Student: Which surface of this target, a peptidyl-prolyl cis-trans isomerase from Pseudomonadota, does the minibinder cover?

Target: MINVKKLLSLALSGWLFLSMSAQATEEQATSHHTNAADVTTLEKIDTQVGTGEEADIGKTAKVHYTGWLYDAAAEGHKGRKFDSSYDRGSHFSFLLGAGRVIKGWDQGVMGMKVGGKRTLIIPSSMAYGSQGAGRVIPPNSALVFDVELVGLE

Starting binder: MEISKEEYEKLNPGFPAYQEVYQDPDNPDVYYFIARIKLPDGKDYYLITEIEYEDDDDYELLSARLIEIQ

The two are predicted to dock like this:
Amino acid sequence: MINVKKLLSLALSGWLFLSMSAQATEEQATSHHTNAADVTTLEKIDTQVGTGEEADIGKTAKVHYTGWLYDAAAEGHKGRKFDSSYDRGSHFSFLLGAGRVIKGWDQGVMGMKVGGKRTLIIPSSMAYGSQGAGRVIPPNSALVFDVELVGLE
Amino acid sequence: MEISKEEYEKLNPGFPAYQEVYQDPDNPDVYYFIARIKLPDGKDYYLITEIEYEDDDDYELLSARLIEIQ
């Protein structure tokens, strides 16, 4: 259990920026079949083009999504699922272009139209990089998201 | 301010919004997930979530806090 003072001290000291060097043990043997290094740029694949309003900077996008680790050998490159708004039973909303989501999302959702569905293949440099995220997203993971734009505000 | 698990479950934005993730230097099973969220009062907050992993796929929420961004 952590108290707020410990967390604030870590943030103020800049430890939150630098802790990756202490935690960043390269796990090179863990990615036999993922081949995430092949993902170097953001790829956007419209599986359904929407007919409604277009997502643009400054609008609040409302979406449903599912995320997987990238796996070159898997169908659709969808490896292990790590998150879904469907599992929480609610839409996810975020201000577009405001740095409120990982870079691959701010850039990847831009230009979708309401009613649209898009698959994003996101390089690790536009996601969690060499740090990864918790026990679920390893270091240097590329990600795959299916995103449905449900609304704009 | 610390919030209940029920409140956290209503506010939890999911992975795309957690742009900063850090491992506790003293407990390798504990991670902090930090997101910036806007609440109905119109203000921005850091949502700071403390998660302890029991197994690779099994975890427990230890605490969740909101800190207003001035």
């Amino acid at each position: 259990m952590i108290n707020v003072k410990k967390l604030l001290s870590l943030a103020l000291s800049g430890w939150l920026f630098l802790s990756m060097s202490a935690q960043a043990t390269e796990e090179q043997a863990t990615s036999h079949h993922t081949n995430a290094a092949d993902v170097t740029t953001l790829e956007k694949i419209d599986t359904q083009v929407g007919t409604g309003e277009e997502a643009d900077i400054g609008k609040t996008a409302k979406v449903h999504y599912t995320g997987w680790l990238y796996d070159a050998a898997a169908e659709g490159h969808k490896g292990r699922k790590f998150d879904s708004s469907y599992d929480r039973g609610s839409h996810f909303s975020f201000l577009l272009g405001a740095g409120r989501v990982i870079k691959g999302w701010d850039q990847g959702v831009m230009g979708m139209k309401v009613g649209g569905k898009r698959t994003l293949i996101i390089p690790s440099s536009m996601a969690y990089g060499s740090q990864g995220a918790g026990r679920v997203i390893p270091p240097n993971s590329a990600l795959v998201f299916d995103v449905e734009l449900v609304g704009l505000e | 301010m610390e919030i209940s698990k029920e409140e956290y479950e209503k506010l939890n934005p999911g992975f795309p919004a957690y742009q900063e993730v850090y491992q506790d230097p003293d407990n390798p099973d504990v991670y902090y997930f930090i997101a910036r969220i806007k609440l109905p009062d119109g203000k921005d907050y850091y949502l700071i979530t403390e998660i302890e992993y029991e197994d690779d796929d099994d975890y427990e929420l230890l605490s969740a806090r909101l800190i207003e961004i001035q």

Tutor: An aromatic pocket and its surrounding loops. Binder loop residues F15 and P16 sit among target Y65, F82, W105, Y128 and F145, while binder strands meet the loops around target R100 and G134. All structures and binding effects here are predictions from computer-built interfaces, not measurements.

Student: With that binder as the template, what does N12→M + P13→K + G14→E do? All three loop residues lie by target R88, and P13 also touches F92.

Tutor: Predicted affinity decreases sharply. No reliable pose emerges, so contacts cannot single out a cause.

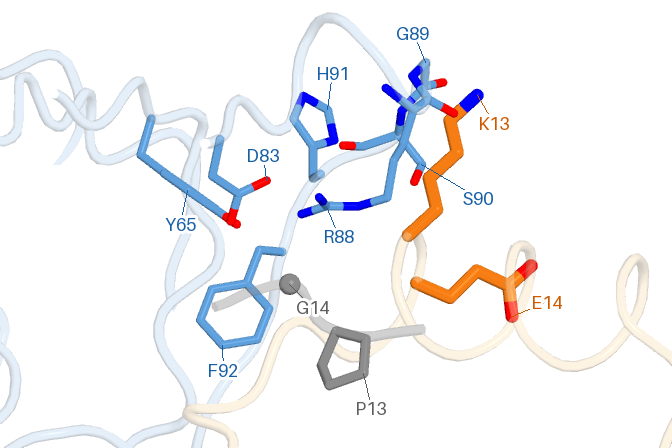
P13→K + G14→E overlaid on the template pose, with old side chains gray, new ones orange, and target residues, including R88 and F92, blue. Throughout, dashed lines are the polar contacts of just the one model drawn; the discussion ignores those that don't recur across predictions.

Student: And Y53→A + D57→E + I67→L? Y53 rests on target G134 and R135, D57 pairs with R80, and I67 touches L8.

Tutor: Predicted affinity decreases. The pose shifts, and of the three only A53 holds a contact, a backbone hydrogen bond to target R135. Lost packing may contribute.

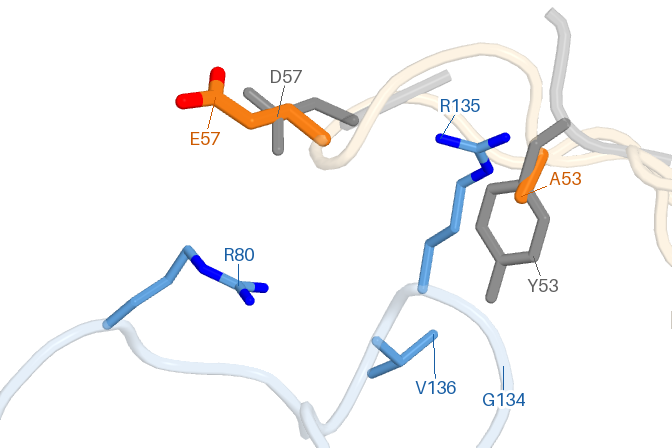
Y53→A + D57→E near target R80, G134 and R135.

Student: What about P13→I alone? The proline touches target F92, and its backbone bonds to R88.

Tutor: Predicted affinity increases, and this becomes the template. I13 only grazes R88, but binder N12 gains hydrogen bonds to target R88, S90 and H91, suggesting that the loop settles better without this proline.

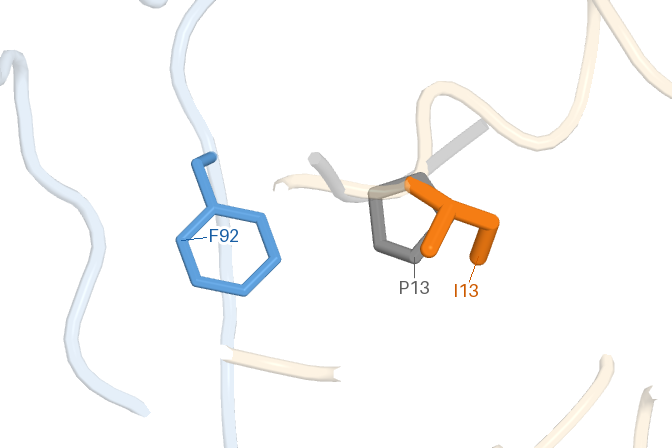
P13→I with target F92.

Student: G14→E + Y31→S + D57→N? G14 skims target Y65, D83, R88 and F92, Y31 lies on G134 and R135, and D57 pairs with R80.

Tutor: Predicted affinity decreases steeply, with no dependable pose. Glutamate may suit the pocket rim near acidic D83 poorly, though it is not isolated here.

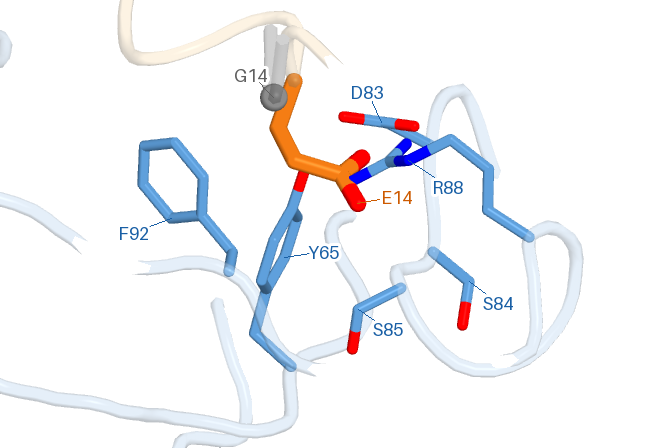
G14→E overlaid on the template pose near target Y65, D83 and R88.

Student: R36→K + S63→K, in the strands? R36 lies against target R100, while S63 has no stable partner.

Tutor: Predicted affinity is essentially unchanged, so the template stays. The pose shifts and K63 brushes target W15, but K36 still puts positive charge beside R100, probably an even trade.

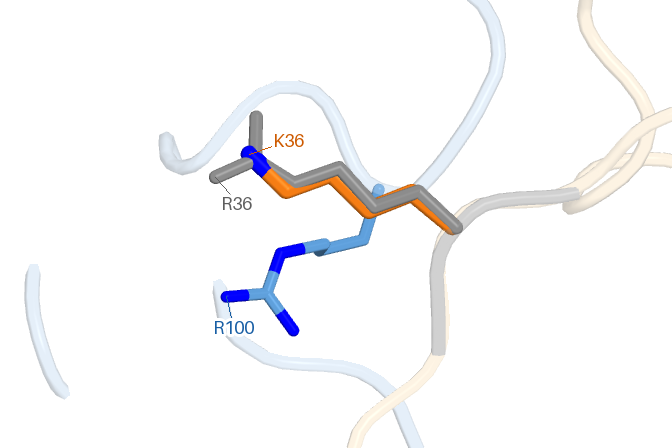
R36→K beside target R100.

Student: P16→F + V21→W + R36→Q? P16 occupies the pocket by target W105, V21 touches Y128 and A133, and R36 meets R100.

Tutor: Predicted affinity decreases greatly. Yet F16 adds packing on target F92 and I102, W21 spreads along Q131 to G134, and Q36 still meets R100. The contacts don't explain the loss, though two bulky rings might strain the fit.

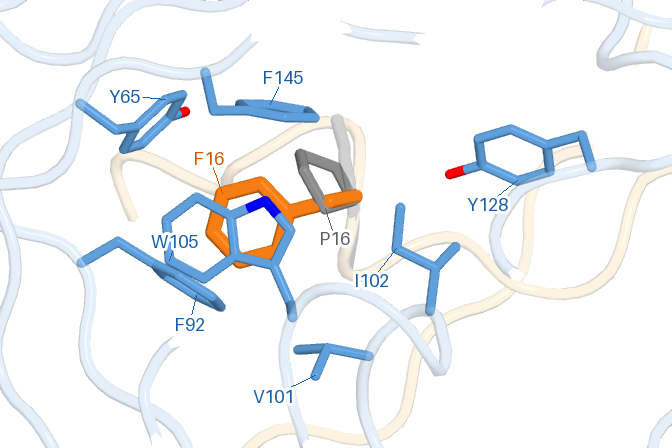
P16→F among target Y65, F92 and W105.

Student: I13→Q + G14→E? Both old residues graze target R88, with G14 also near D83.

Tutor: There is a large decrease in predicted affinity, and no trustworthy pose. All three variants containing E14 share this result, which implicates glutamate without proving it responsible.

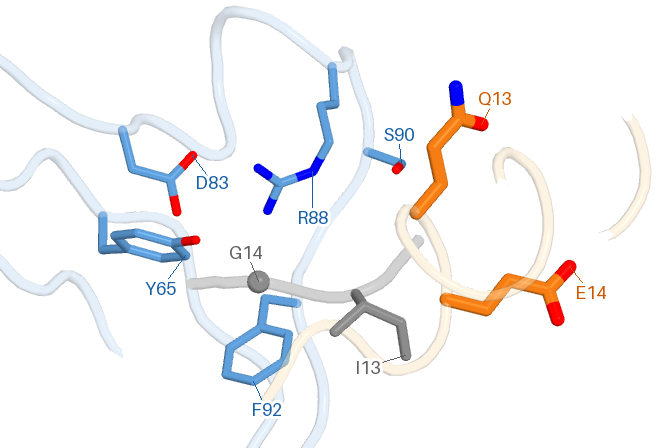
I13→Q + G14→E overlaid on the template pose near target D83 and R88.

Student: Q19→M + D57→T? Q19 bonds to the target's G99 backbone and touches R100 and V101, while D57 pairs with R80.

Tutor: Predicted affinity holds about level, and the template stays. M19 lies along G99 to V101, and T57 hardly reaches R80. Neither lost polar contact appears essential.

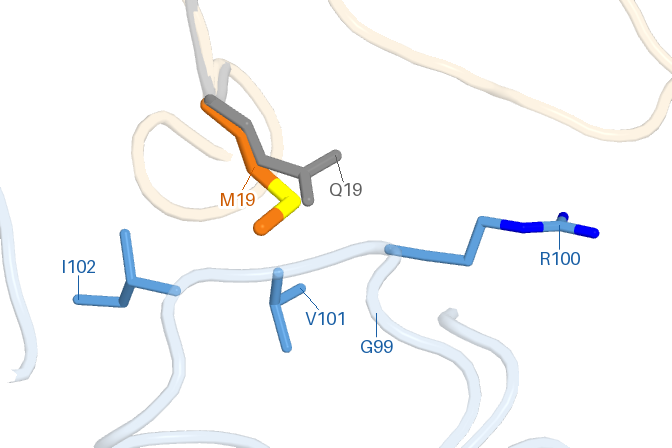
Q19→M beside target G99, R100 and V101.

Student: P16→L + V21→L + Y53→L? These touch the target's pocket, Y128 and A133, and G134 to V136, respectively.

Tutor: Predicted affinity decreases sharply, leaving no credible pose. Hydrophobic character alone seems insufficient, but the responsible position is unclear.

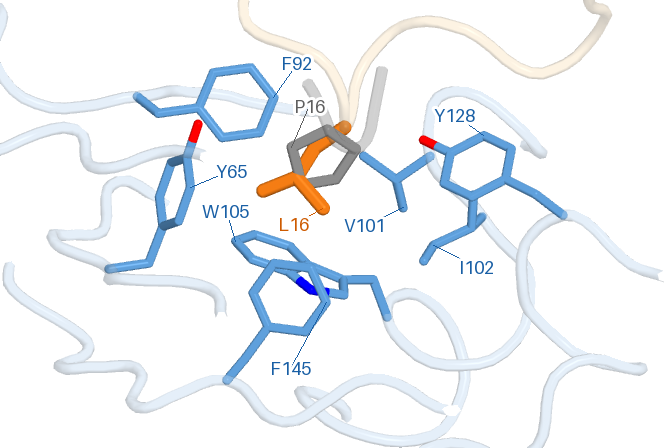
P16→L overlaid on the template pose among target Y65, W105 and F145.

Student: I13→L + G14→P + Y31→W? The first two skim the rim at target R88, and strand residue Y31 covers G134 and R135.

Tutor: Predicted affinity increases, and all three mutations enter the template. The L13 backbone bonds to target R88, P14 nestles against Y65 and F92, and W31 spans Q131, A133 and G134. Proline may stiffen the loop while tryptophan offers a broad face to small residues, but their shares are unknown.

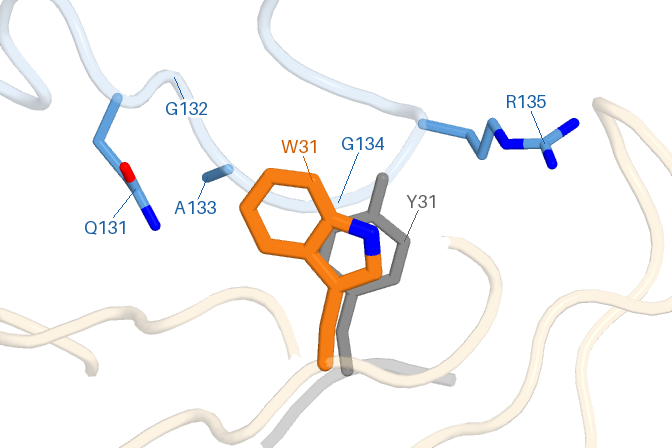
Y31→W along target Q131 to R135.

Student: N12→Q + L13→D? N12 hydrogen-bonds to target R88 and S90, and the L13 backbone to R88.

Tutor: Predicted affinity decreases heavily, with no reliable placement. A longer amide could disrupt those bonds, or aspartate could unsettle the loop.

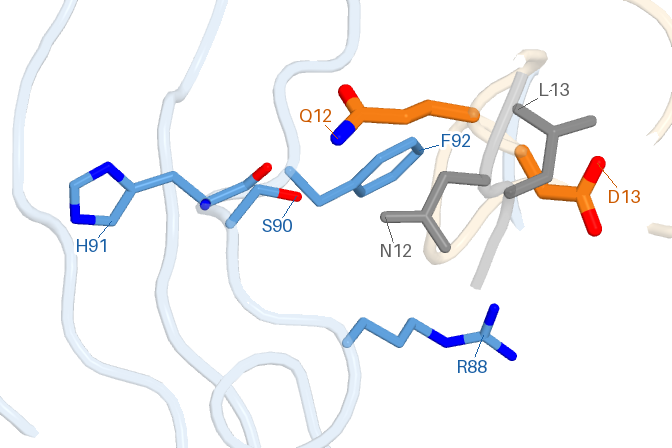
N12→Q + L13→D overlaid on the template pose near target R88 and S90.

Student: W31→Q alone, replacing the ring on target Q131, A133 and G134?

Tutor: Predicted affinity decreases steeply. Q31 makes only a hydrogen bond to the G134 backbone, apparently a poor substitute for broad aromatic packing.

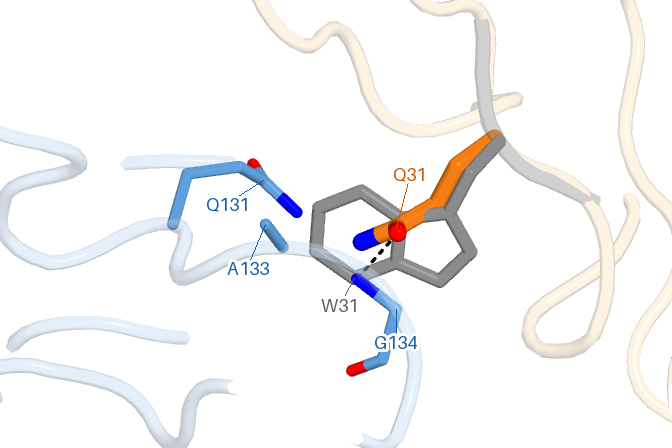
W31→Q beside target Q131, A133 and G134.

Student: P14→G + P16→A? P14 touches target Y65 and F92, while P16 touches I102, W105 and F145 and bonds to the I102 backbone.

Tutor: A large decrease in predicted affinity follows. G14 only skims the rim, and A16 touches Y65, F92 and W105 but loses the I102 bond. Bonds to target R88 also vanish, perhaps because the loop loosens.

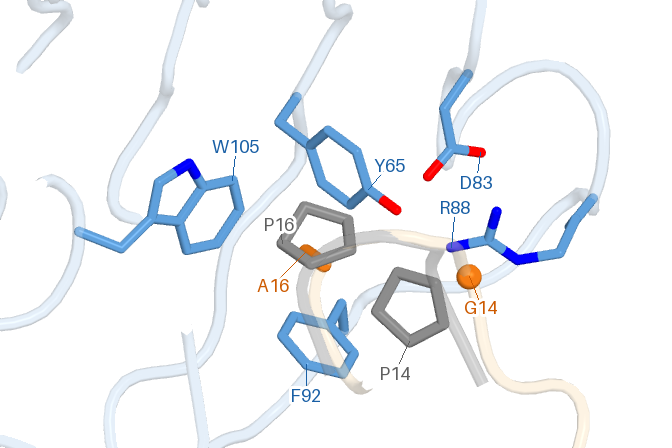
P14→G + P16→A near target Y65, F92 and W105.

Student: V21→Y, where valine meets target Y128 and A133?

Tutor: Predicted affinity decreases greatly. Tyrosine keeps those partners, but binder Y18 loses its backbone bond to target Y128, and binder W31 leaves target Q131. The extra bulk probably displaces its neighbours.

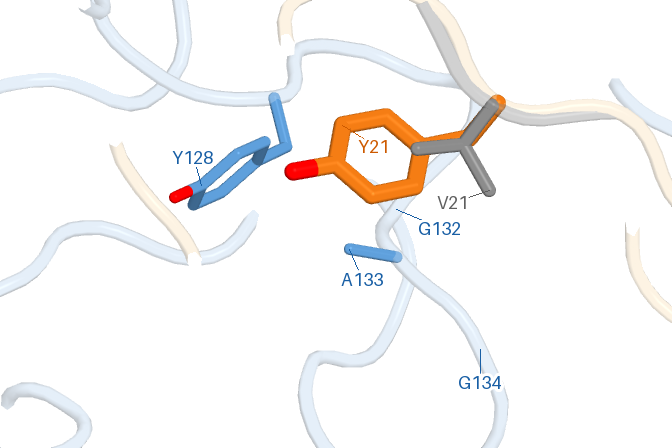
V21→Y beside target Y128 and A133.

Student: P14→G + P16→A + Q19→I? That replaces both pocket-facing prolines again, plus the glutamine bonded to the target's G99 and R100 backbones.

Tutor: Predicted affinity stays about the same, and the template is kept. I19 touches target V101, and A16 retains the I102 bond. Only Q19→I separates this from the earlier double mutation, so isoleucine appears to compensate, perhaps by steadying the neighbouring loop.

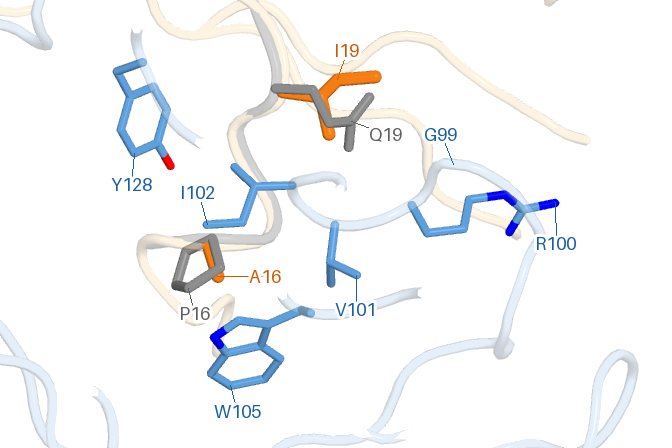
P16→A + Q19→I near target V101, I102 and W105.

Student: P16→M + Q19→I? P16 sits against target I102, W105 and F145, and Q19 along G99 to V101.

Tutor: Predicted affinity increases, making this the template. M16 keeps proline's contacts and adds target Y65, F92 and V101, while I19 rests on G99 and V101. Flexible methionine may fill the pocket well, though isoleucine could account for the gain.

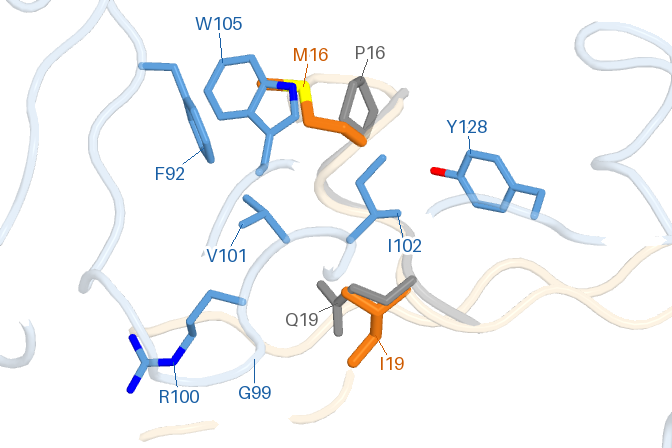
P16→M + Q19→I among target F92, G99, V101 and W105.

Student: Which design is best overall?

Tutor: That one, with predicted affinity far above the start. It carries P13→L + G14→P + P16→M + Q19→I + Y31→W.

Final binder: MEISKEEYEKLNLPFMAYIEVYQDPDNPDVWYFIARIKLPDGKDYYLITEIEYEDDDDYELLSARLIEIQ

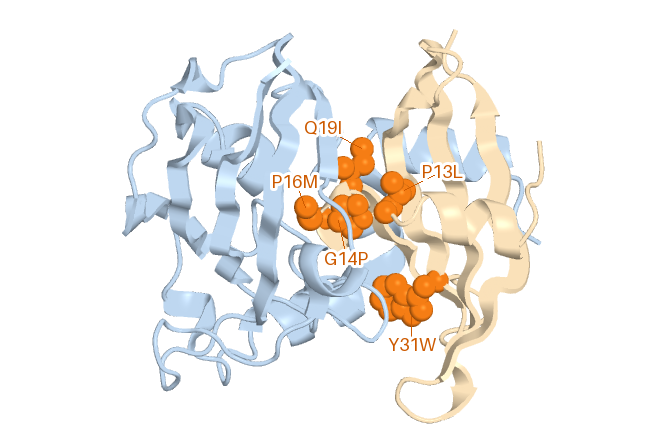
The final complex, with the target pale blue, the binder pale orange and changed side chains as orange spheres.

Student: So what does this target want from a binder?

Tutor: The predictions favor a hydrophobic loop in the aromatic pocket: binder P14, F15 and M16, with backbone bonds to target D83, Y128 and I102. Around it, they favor binder N12 bonding to target R88, branched nonpolar I19 against target V101, compact V21, and broad aromatic W31 over target A133 and G134. The salt bridge to target R80 looks dispensable. They argue against tyrosine at binder position 21 and glutamine at 31. Less certainly, since these came in combinations, they disfavor glutamate at 14, leucine or phenylalanine at 16, and removing both prolines at 14 and 16 without I19.